# A nanobody against an Arthrobacter Hpt domain-containing protein

Target, the Hpt domain-containing protein from Arthrobacter: MLPLILSPQGRVPLIDHNTLLTLADQLDNPSAVKAFILDFIHVWDERFTRLADTVSRRDHAAAMEAVLSVRTSSMMVGAARLASLASTLEESVRLNDLSGAADILPSVEACGIQTIRELALCSEAVLG

Starting nanobody (VHH), numbered sequentially along the chain: EVQLVESGGGLVQAGGSLRLSCVASGISADTSSMAWYRQPPGNERDWVATIFYDVILYADSVKGRFTVSRDNAKNTLYLQMNSLEPEDTATYYCWDMRRGIWGQGTLVTVSS

A model of the two together, with the target as the first chain:
Amino acid sequence: MLPLILSPQGRVPLIDHNTLLTLADQLDNPSAVKAFILDFIHVWDERFTRLADTVSRRDHAAAMEAVLSVRTSSMMVGAARLASLASTLEESVRLNDLSGAADILPSVEACGIQTIRELALCSEAVLG
Amino acid sequence: EVQLVESGGGLVQAGGSLRLSCVASGISADTSSMAWYRQPPGNERDWVATIFYDVILYADSVKGRFTVSRDNAKNTLYLQMNSLEPEDTATYYCWDMRRGIWGQGTLVTVSS
């Protein structure tokens, strides 16, 4: 009995490369996929700043819009760990727990920085 | 400040068609990087389609049935939905990717 099972169980990868490969497969222009990823990288600081600001101001409606933007944009580019953190923060906002949401922000910021570094590398190596 | 307003939703029978509009208004409004999302009752918002300059991407579930187009003179994004199925029932939102701004949504109900 020798089961060879390779599974990244219980861990959310930083980047889901299958998402990026699917986008590249849907396009016949790899430069467009690269531009899409670079746009995510370029906008990240503003997107995170808006999330942090709306949570700190306790503006529930604006915070919900901001966290949805983080989650949806992260899912599009395959930023799986960032999307997972955004989902957790989204749940806190939905439950009107903005203090809990604020506690998650440093993790989102750190993950975002790591994510844009890795996406930059992926856009050059994997899609090039 | 930019605002997005969706319209064109309604009740339609399966196999029917609807055309949704998303008008972007305000200073610096543009439609160069936009997306359509939908939220089925009791579910999360799901991606439908993205327009990024001259590139258009579709979710597999809508490919071949939905078409995105844009009228830059009117700052309007369109979603033409054909061959509608009950599973397409949702509130449809447009989203400004760069600004992170969502519209208010328009309800589409597809009856069998």
């Amino acid at each position: 009995m020798l089961p060879l099972i390779l599974s990244p169980q219980g861990r959310v990868p930083l980047i889901d490369h299958n998402t990026l490969l699917t986008l590249a497969d849907q396009l016949d222009n790899p430069s467009a996929v690269k531009a899409f990823i670079l746009d995510f990288i370029h906008v990240w600081d503003e997107r995170f700043t808006r999330l942090a600001d709306t949570v700190s101001r306790r503006d529930h409606a604006a915070a919900m819009e901001a966290v949805l933007s983080v989650r949806t944009s992260s899912m599009m580019v395959g930023a799986a760990r960032l999307a997972s953190l955004a989902s957790t923060l989204e749940e806190s906002v939905r439950l009107n727990d903005l203090s809990g949401a604020a506690d998650i922000l440093p993790s989102v910021e750190a993950c975002g920085i790591q994510t844009i570094r890795e996406l930059a590398l992926c856009s050059e190596a994997v899609l090039g | 400040e930019v605002q997005l307003v969706e319209s064109g939703g309604g009740l339609v029978q399966a196999g029917g068609s609807l055309r949704l509009s998303c008008v972007a208004s305000g200073i610096s409004a543009d439609t160069s990087s936009m997306a359509w999302y939908r939220q089925p009752p009791g579910n999360e918002r799901d991606w439908v389609a993205t327009i990024f300059y001259d590139v258009i991407l579709y979710a597999d579930s809508v490919k071949g049935r939905f078409t995105v187009s844009r009228d830059n003179a009117k700052n309007t994004l369109y979603l033409q939905m054909n061959s509608l199925e009950p599973e397409d029932t949702a509130t449809y939102y447009c989203w400004d990717m760069r600004r992170g701004i969502w519209g208010q949504g328009t309800l589409v109900t597809v009856s069998s």

All structures and binding changes described here are computational predictions, not laboratory measurements.

## CDR3 and the target's charged residues

The first candidate changes the nanobody's Met97 to Asn and Arg98 to Asp, and is predicted to weaken binding. In the starting design, which serves as the reference, Met97 rests against target Phe36 and Met76, while Arg98 forms a salt bridge with target Asp39. The candidate has no reliable docked arrangement. Placing an acid opposite Asp39 could be responsible, but the two replacements are not separated here.

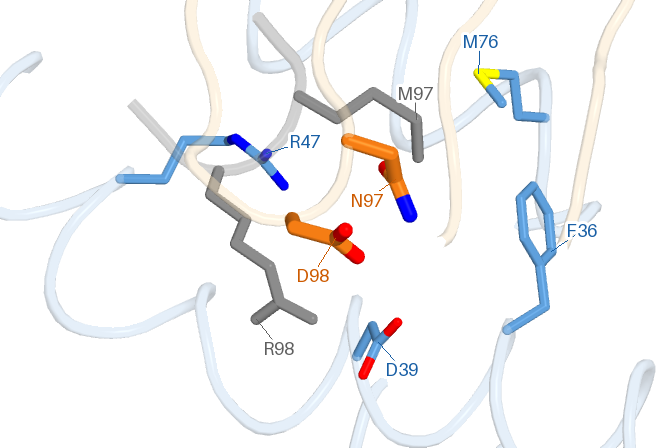
Met97 to Asn and Arg98 to Asp near target Phe36, Asp39, Arg47 and Met76, with old side chains gray, new ones orange and target residues blue. Each close-up shows one of several predicted models, with close polar atoms joined by dashes; the text follows the consensus of the predictions, so the two can differ.

Changing Gly100 to Ser in CDR3 is expected to reduce affinity. The glycine backbone hydrogen-bonds to target Ser69, whereas the serine variant cannot be placed with confidence. The contacts do not reveal why, and the starting design remains the reference.

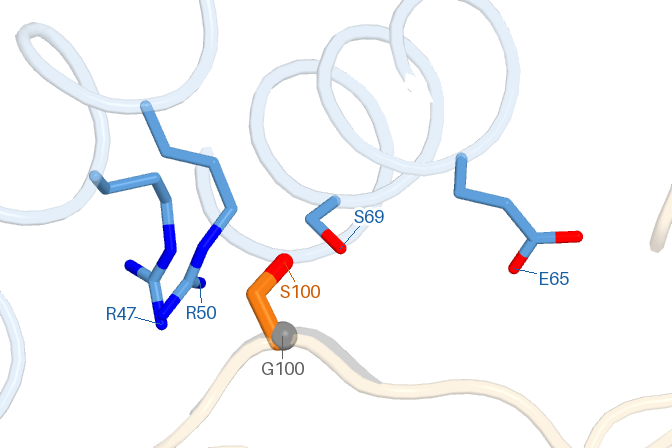
Gly100 to Ser, overlaid on the reference pose, with target Arg47, Arg50, Glu65 and Ser69.

Together, Ser33 to Ala in CDR1, Asp54 to Glu in CDR2 and Met97 to Asn in CDR3 are predicted to improve binding. Neither Ser33 nor Asp54 had a persistent contact, but Ala33 now lies against target Phe36, and Glu54 grazes target Leu27. Asn97 gives up Phe36, keeps methionine's contact with Met76 and backbone bond to Arg47, and adds a further hydrogen bond to that arginine, as suits a polar amide.

The nanobody also shifts: its Tyr37 hydrogen-bonds to target Thr72, and its Phe52 trades target Ala35 for Leu27 and Ala32. No single replacement can take the credit, and all three enter the new reference.

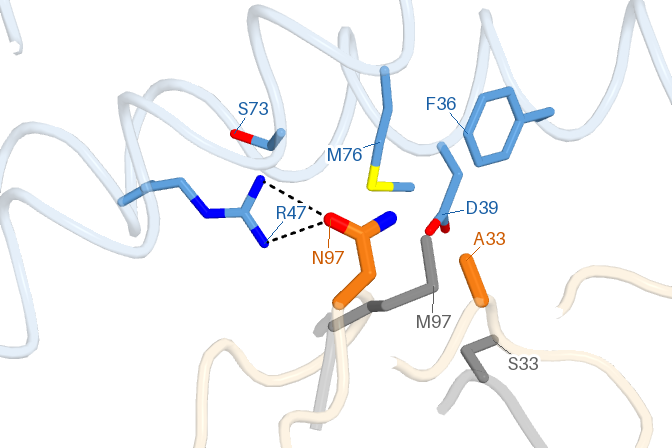
Met97 to Asn and Ser33 to Ala, with target Phe36, Arg47 and Met76.

Arg98 to Ser, made alone, is predicted to diminish binding sharply. Serine cannot reproduce arginine's salt bridge to target Asp39, and no dependable pose emerges. The charge pair may matter in this particular sequence, so the reference keeps Arg98.

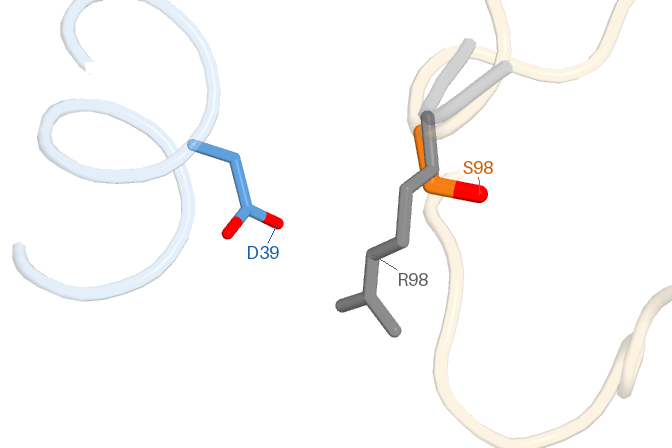
Arg98 to Ser, shown with target Asp39.

## CDR2 and CDR3 across the helical surface

A candidate combining Tyr53 to Phe, Leu57 to Phe and Asn97 to Thr is computed to be highly unfavorable. In the reference, CDR2 residues Tyr53 and Leu57 meet target Ala32 and the edge of Gln26, respectively, while Asn97 bonds to target Arg47. The candidate's placement is uncertain, so the loss cannot be traced to one site, and it is set aside.

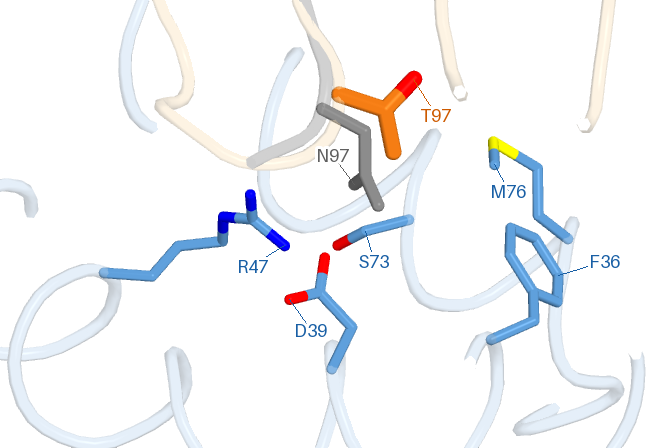
Asn97 to Thr, superimposed on the reference pose, with target Phe36, Arg47 and Met76.

A large drop in affinity is also expected from Glu54 to Ala, Trp95 to Leu and Arg98 to Lys. Glu54 only brushes target Leu27, but Trp95 in CDR3 covers target Ser69, Thr72, Ser73 and Met76 and hydrogen-bonds to Ser69. Leucine has neither the broad ring nor its hydrogen-bond donor, whereas lysine at least preserves the charge facing Asp39. Losing tryptophan is thus a plausible cause, though without a credible pose this remains conjecture. None of the three is retained.

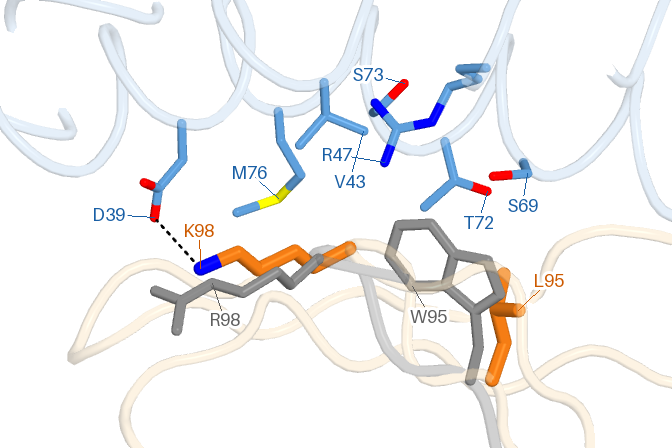
Trp95 to Leu and Arg98 to Lys, with target Asp39, Ser69, Thr72, Ser73 and Met76.

With Trp95 to Thr, Asn97 to Asp and Arg98 to Phe, predicted binding is essentially unchanged. Thr95 loses tryptophan's contacts, and the Asp97 backbone bonds to target Arg47 and Ser69. Phe98 exchanges the salt bridge for packing against target Phe36 and Asp39 and a backbone bond to Arg47.

The nanobody repositions, bringing its Trp47 onto target Thr72 and its Leu57 onto Met76. Its Glu44 leaves both an attractive partner, target Arg94, and a repulsive one, Glu90. Gains and losses appear to cancel, and the reference stands.

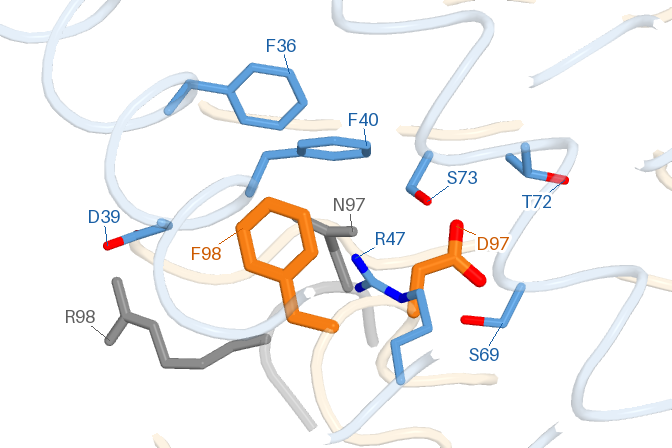
Arg98 to Phe and Asn97 to Asp, with target Phe36, Asp39, Arg47 and Ser69.

Pairing Leu57 to Lys with Arg98 to Ser is predicted to boost binding. Lys57 drops the faint contact with target Gln26 and finds no lasting partner. Ser98 replaces the salt bridge with glancing contacts to target Asp39, Val43 and Arg47. Elsewhere, nanobody Phe52 reaches target Leu23, and nanobody Arg99 loses a backbone bond to target Arg50.

Ser98 alone was strongly unfavorable in the same reference, so Lys57 appears to make the difference, although its contacts do not show how. Both are carried forward, and the salt bridge to Asp39 is evidently dispensable in this setting.

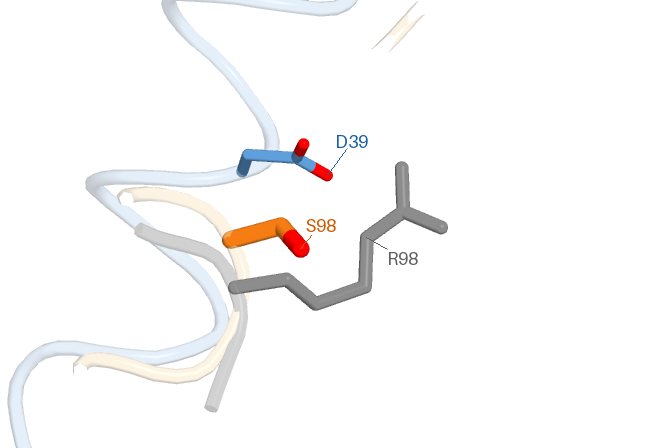
Arg98 to Ser beside target Asp39.

Trp95 to Asn is predicted to impair binding severely. Tryptophan's packing on target Ser69, Thr72 and Ser73 disappears along with its hydrogen bond, and asparagine holds no contact consistently. Framework residues Arg45 and Trp102 also release target Leu68, while nanobody Trp47 and Lys57 pick up target Met75. The large ring probably helps seat this part of the nanobody, a role that other changes may have offset in the Thr95 candidate. Trp95 stays.

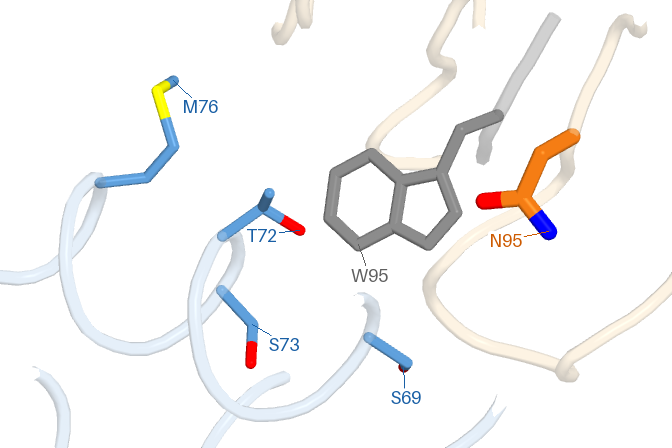
Trp95 to Asn, with target Ser69, Thr72, Ser73 and Met76.

The candidate carrying Phe52 to Gly and Ser98 to Gln is expected to have much lower affinity. Phe52 in CDR2 lies against a nonpolar helical patch formed by target Leu23, Leu27, Ala32 and Phe36, while Ser98 has only light contacts around Asp39. No convincing complex is obtained. Removing the ring from that patch is the likelier cause, but Gln98 may contribute, and both replacements are dropped.

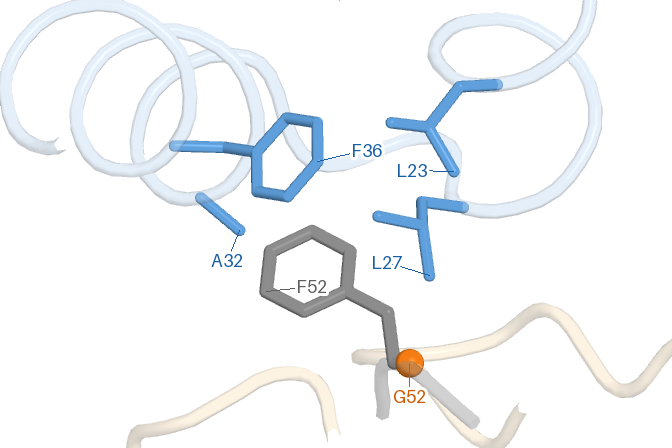
Phe52 to Gly, placed on the reference pose, with target Leu23, Leu27, Ala32 and Phe36.

## Positions near target Leu27, Asp39 and Arg47

On its own, Tyr53 to Phe is predicted to weaken binding greatly. Tyrosine sits against target Leu27 and Ala32, and removing only its hydroxyl leaves the pose unresolved. No hydrogen bond from that hydroxyl to the target is seen, so the contacts do not explain the sensitivity. The reference retains tyrosine.

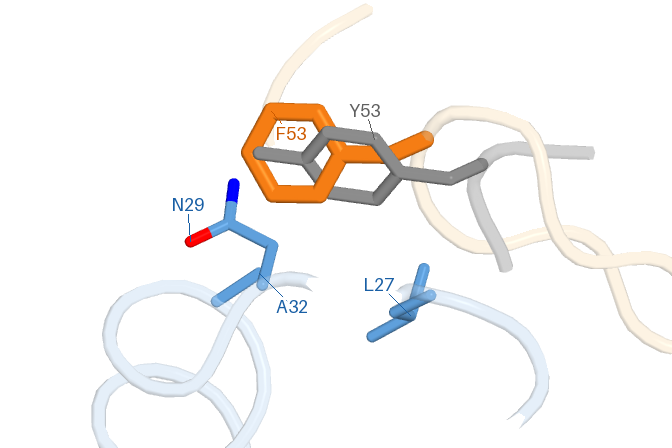
Tyr53 to Phe, with target Leu27, Asn29 and Ala32.

Arg99 to Lys in CDR3 is computed to be favorable. Both residues are positively charged and make only marginal contact with target Arg47 and Arg50, so the interface offers no clear reason for the gain. This candidate becomes the reference.

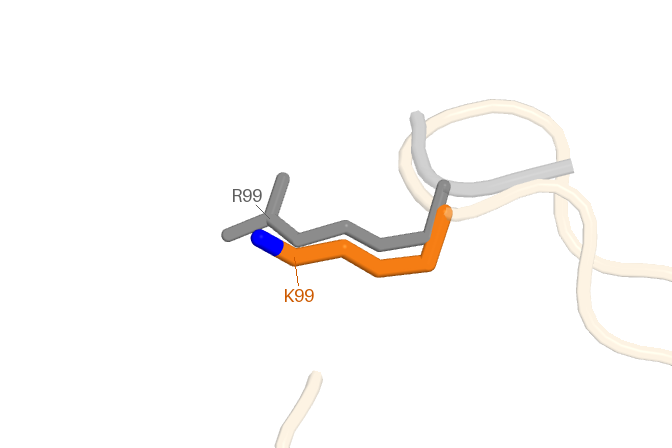
Arg99 to Lys, with no target residue near enough to be drawn.

For Tyr53 to Trp, the prediction is a steep reduction in affinity. The larger ring extends from target Ala32 to Leu27 and the loop residue Asn29. Nanobody Tyr37 gains packing on target Thr72 and Asn97 regains a hydrogen bond to target Arg47, but Phe52 loses target Leu23. The added bulk may disturb the neighboring phenylalanine, although size cannot explain the Phe53 result. Touching more of the target does not help here, and Tyr53 is kept.

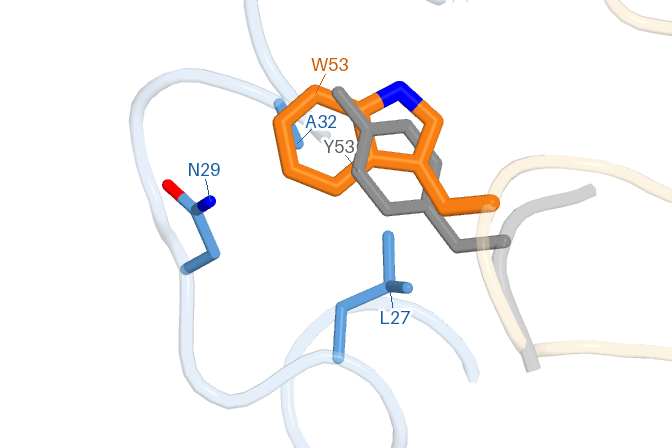
Tyr53 to Trp, with target Leu27, Asn29 and Ala32.

Gly100 to Glu is expected to enhance affinity. In the reference, glycine merely skims target Arg47, Arg50 and Ser69. Glutamate lies along Arg47, forms salt bridges with both arginines, and hydrogen-bonds to Ser69 and, through its backbone, to Arg50. Nanobody Asn97 and Ser98 gain hydrogen bonds to target Arg47 and Asp39, respectively, and framework Glu44 meets target His60.

A long acidic side chain plausibly complements these basic helical residues in a way that the short, neutral serine, tried in the starting design, could not. Glu100 joins the reference.

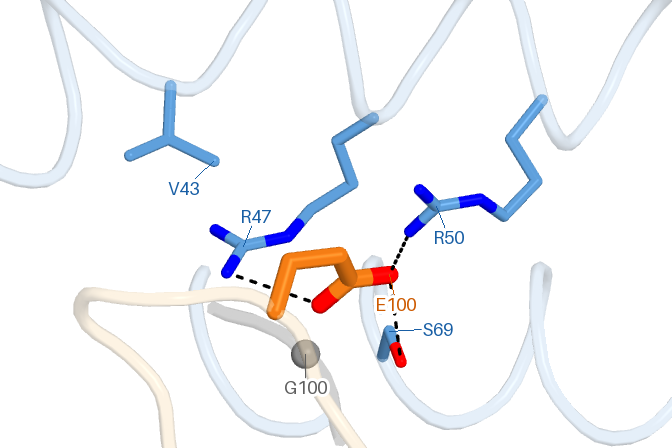
Gly100 to Glu, with target Val43, Arg47, Arg50 and Ser69.

Ser98 to Leu is predicted to diminish binding. Leucine still touches target Asp39 but cannot supply serine's side-chain hydrogen bond, and nanobody Glu100 loses its bond to target Ser69. In this arrangement of CDR3, a small polar group seems to suit the carboxylate better than a hydrocarbon does, and Ser98 remains.

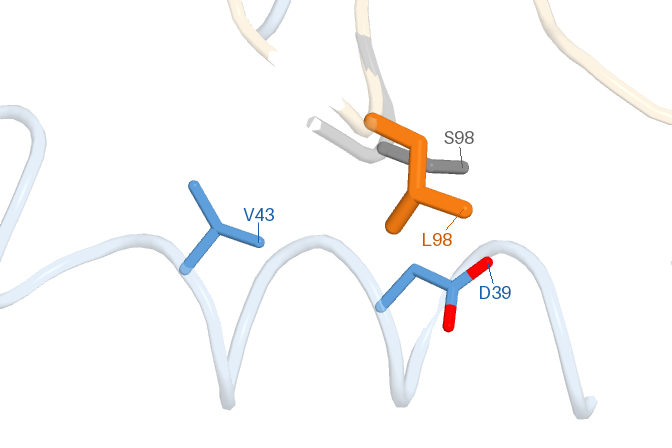
Ser98 to Leu, with target Asp39 and Val43.

Ala35 to Leu in CDR1, combined with Tyr53 to Asp, is computed to be strongly unfavorable. Nanobody Ala35 has no regular target partner, whereas Tyr53 contacts target Leu27 and Ala32. The candidate yields no trustworthy pose. A carboxylate is a poor match for those nonpolar residues, but a contribution from Leu35 cannot be excluded, and the reference is unchanged.

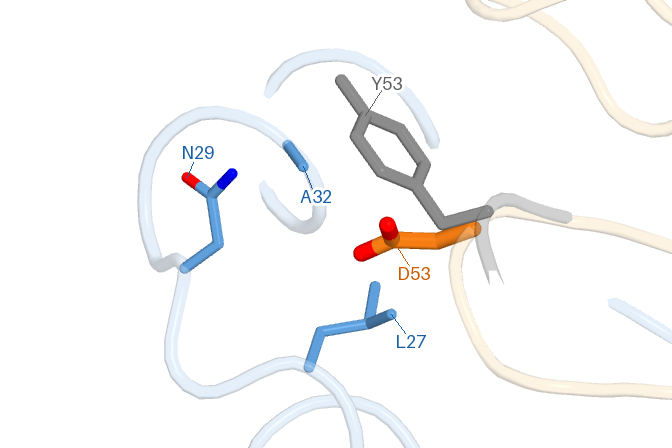
Tyr53 to Asp, overlaid on the reference pose, with target Leu27, Asn29 and Ala32.

## The interface as a whole

The best design is the Glu100 candidate, which also carries Ala33, Glu54, Lys57, Asn97, Ser98 and Lys99. Its interface is modelled with confidence, and it is predicted to bind far more strongly than the starting nanobody.

Its sequence is: EVQLVESGGGLVQAGGSLRLSCVASGISADTSAMAWYRQPPGNERDWVATIFYEVIKYADSVKGRFTVSRDNAKNTLYLQMNSLEPEDTATYYCWDNSKEIWGQGTLVTVSS

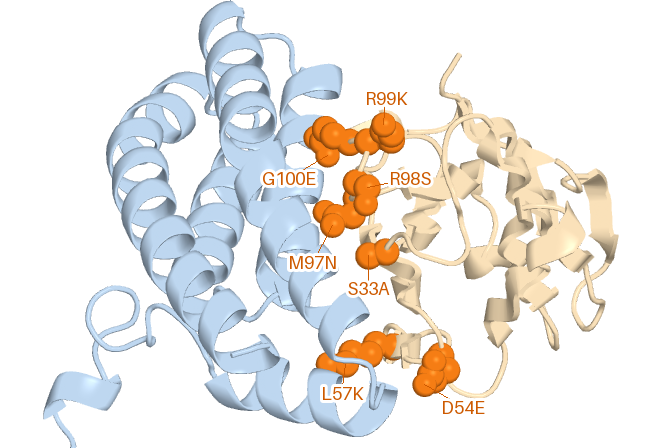
The final complex, with the target pale blue, the nanobody pale orange and side chains that differ from the start as orange spheres.

The predictions favor nonpolar cover for target Leu23, Leu27, Ala32 and Phe36, supplied by nanobody Phe52 and Tyr53 with support from Ala33 and Val55. They also favor the broad ring of nanobody Trp95 over target Ser69, Thr72 and Ser73. Alongside it, framework Tyr37, Arg45 and Trp102 cover target Leu68, and framework Asp46 pairs with target Arg94, although these positions are untested.

On the charged surface, the preferred CDR3 has an acid at position 100 for target Arg47 and Arg50, an amide at 97 for Arg47, and a small hydrogen-bond donor at 98 for Asp39. Lysines at 57 and 99 are favored without an evident contact to explain them.

The predictions argue against replacing Tyr53, even with another aromatic residue, and against shrinking Trp95 without compensating changes or, less certainly, stripping the ring from position 52. They also disfavor leucine at 98 and, in the starting sequence, serine at 100. Serine at 98 is favored only in company with Lys57, so the two are best kept together.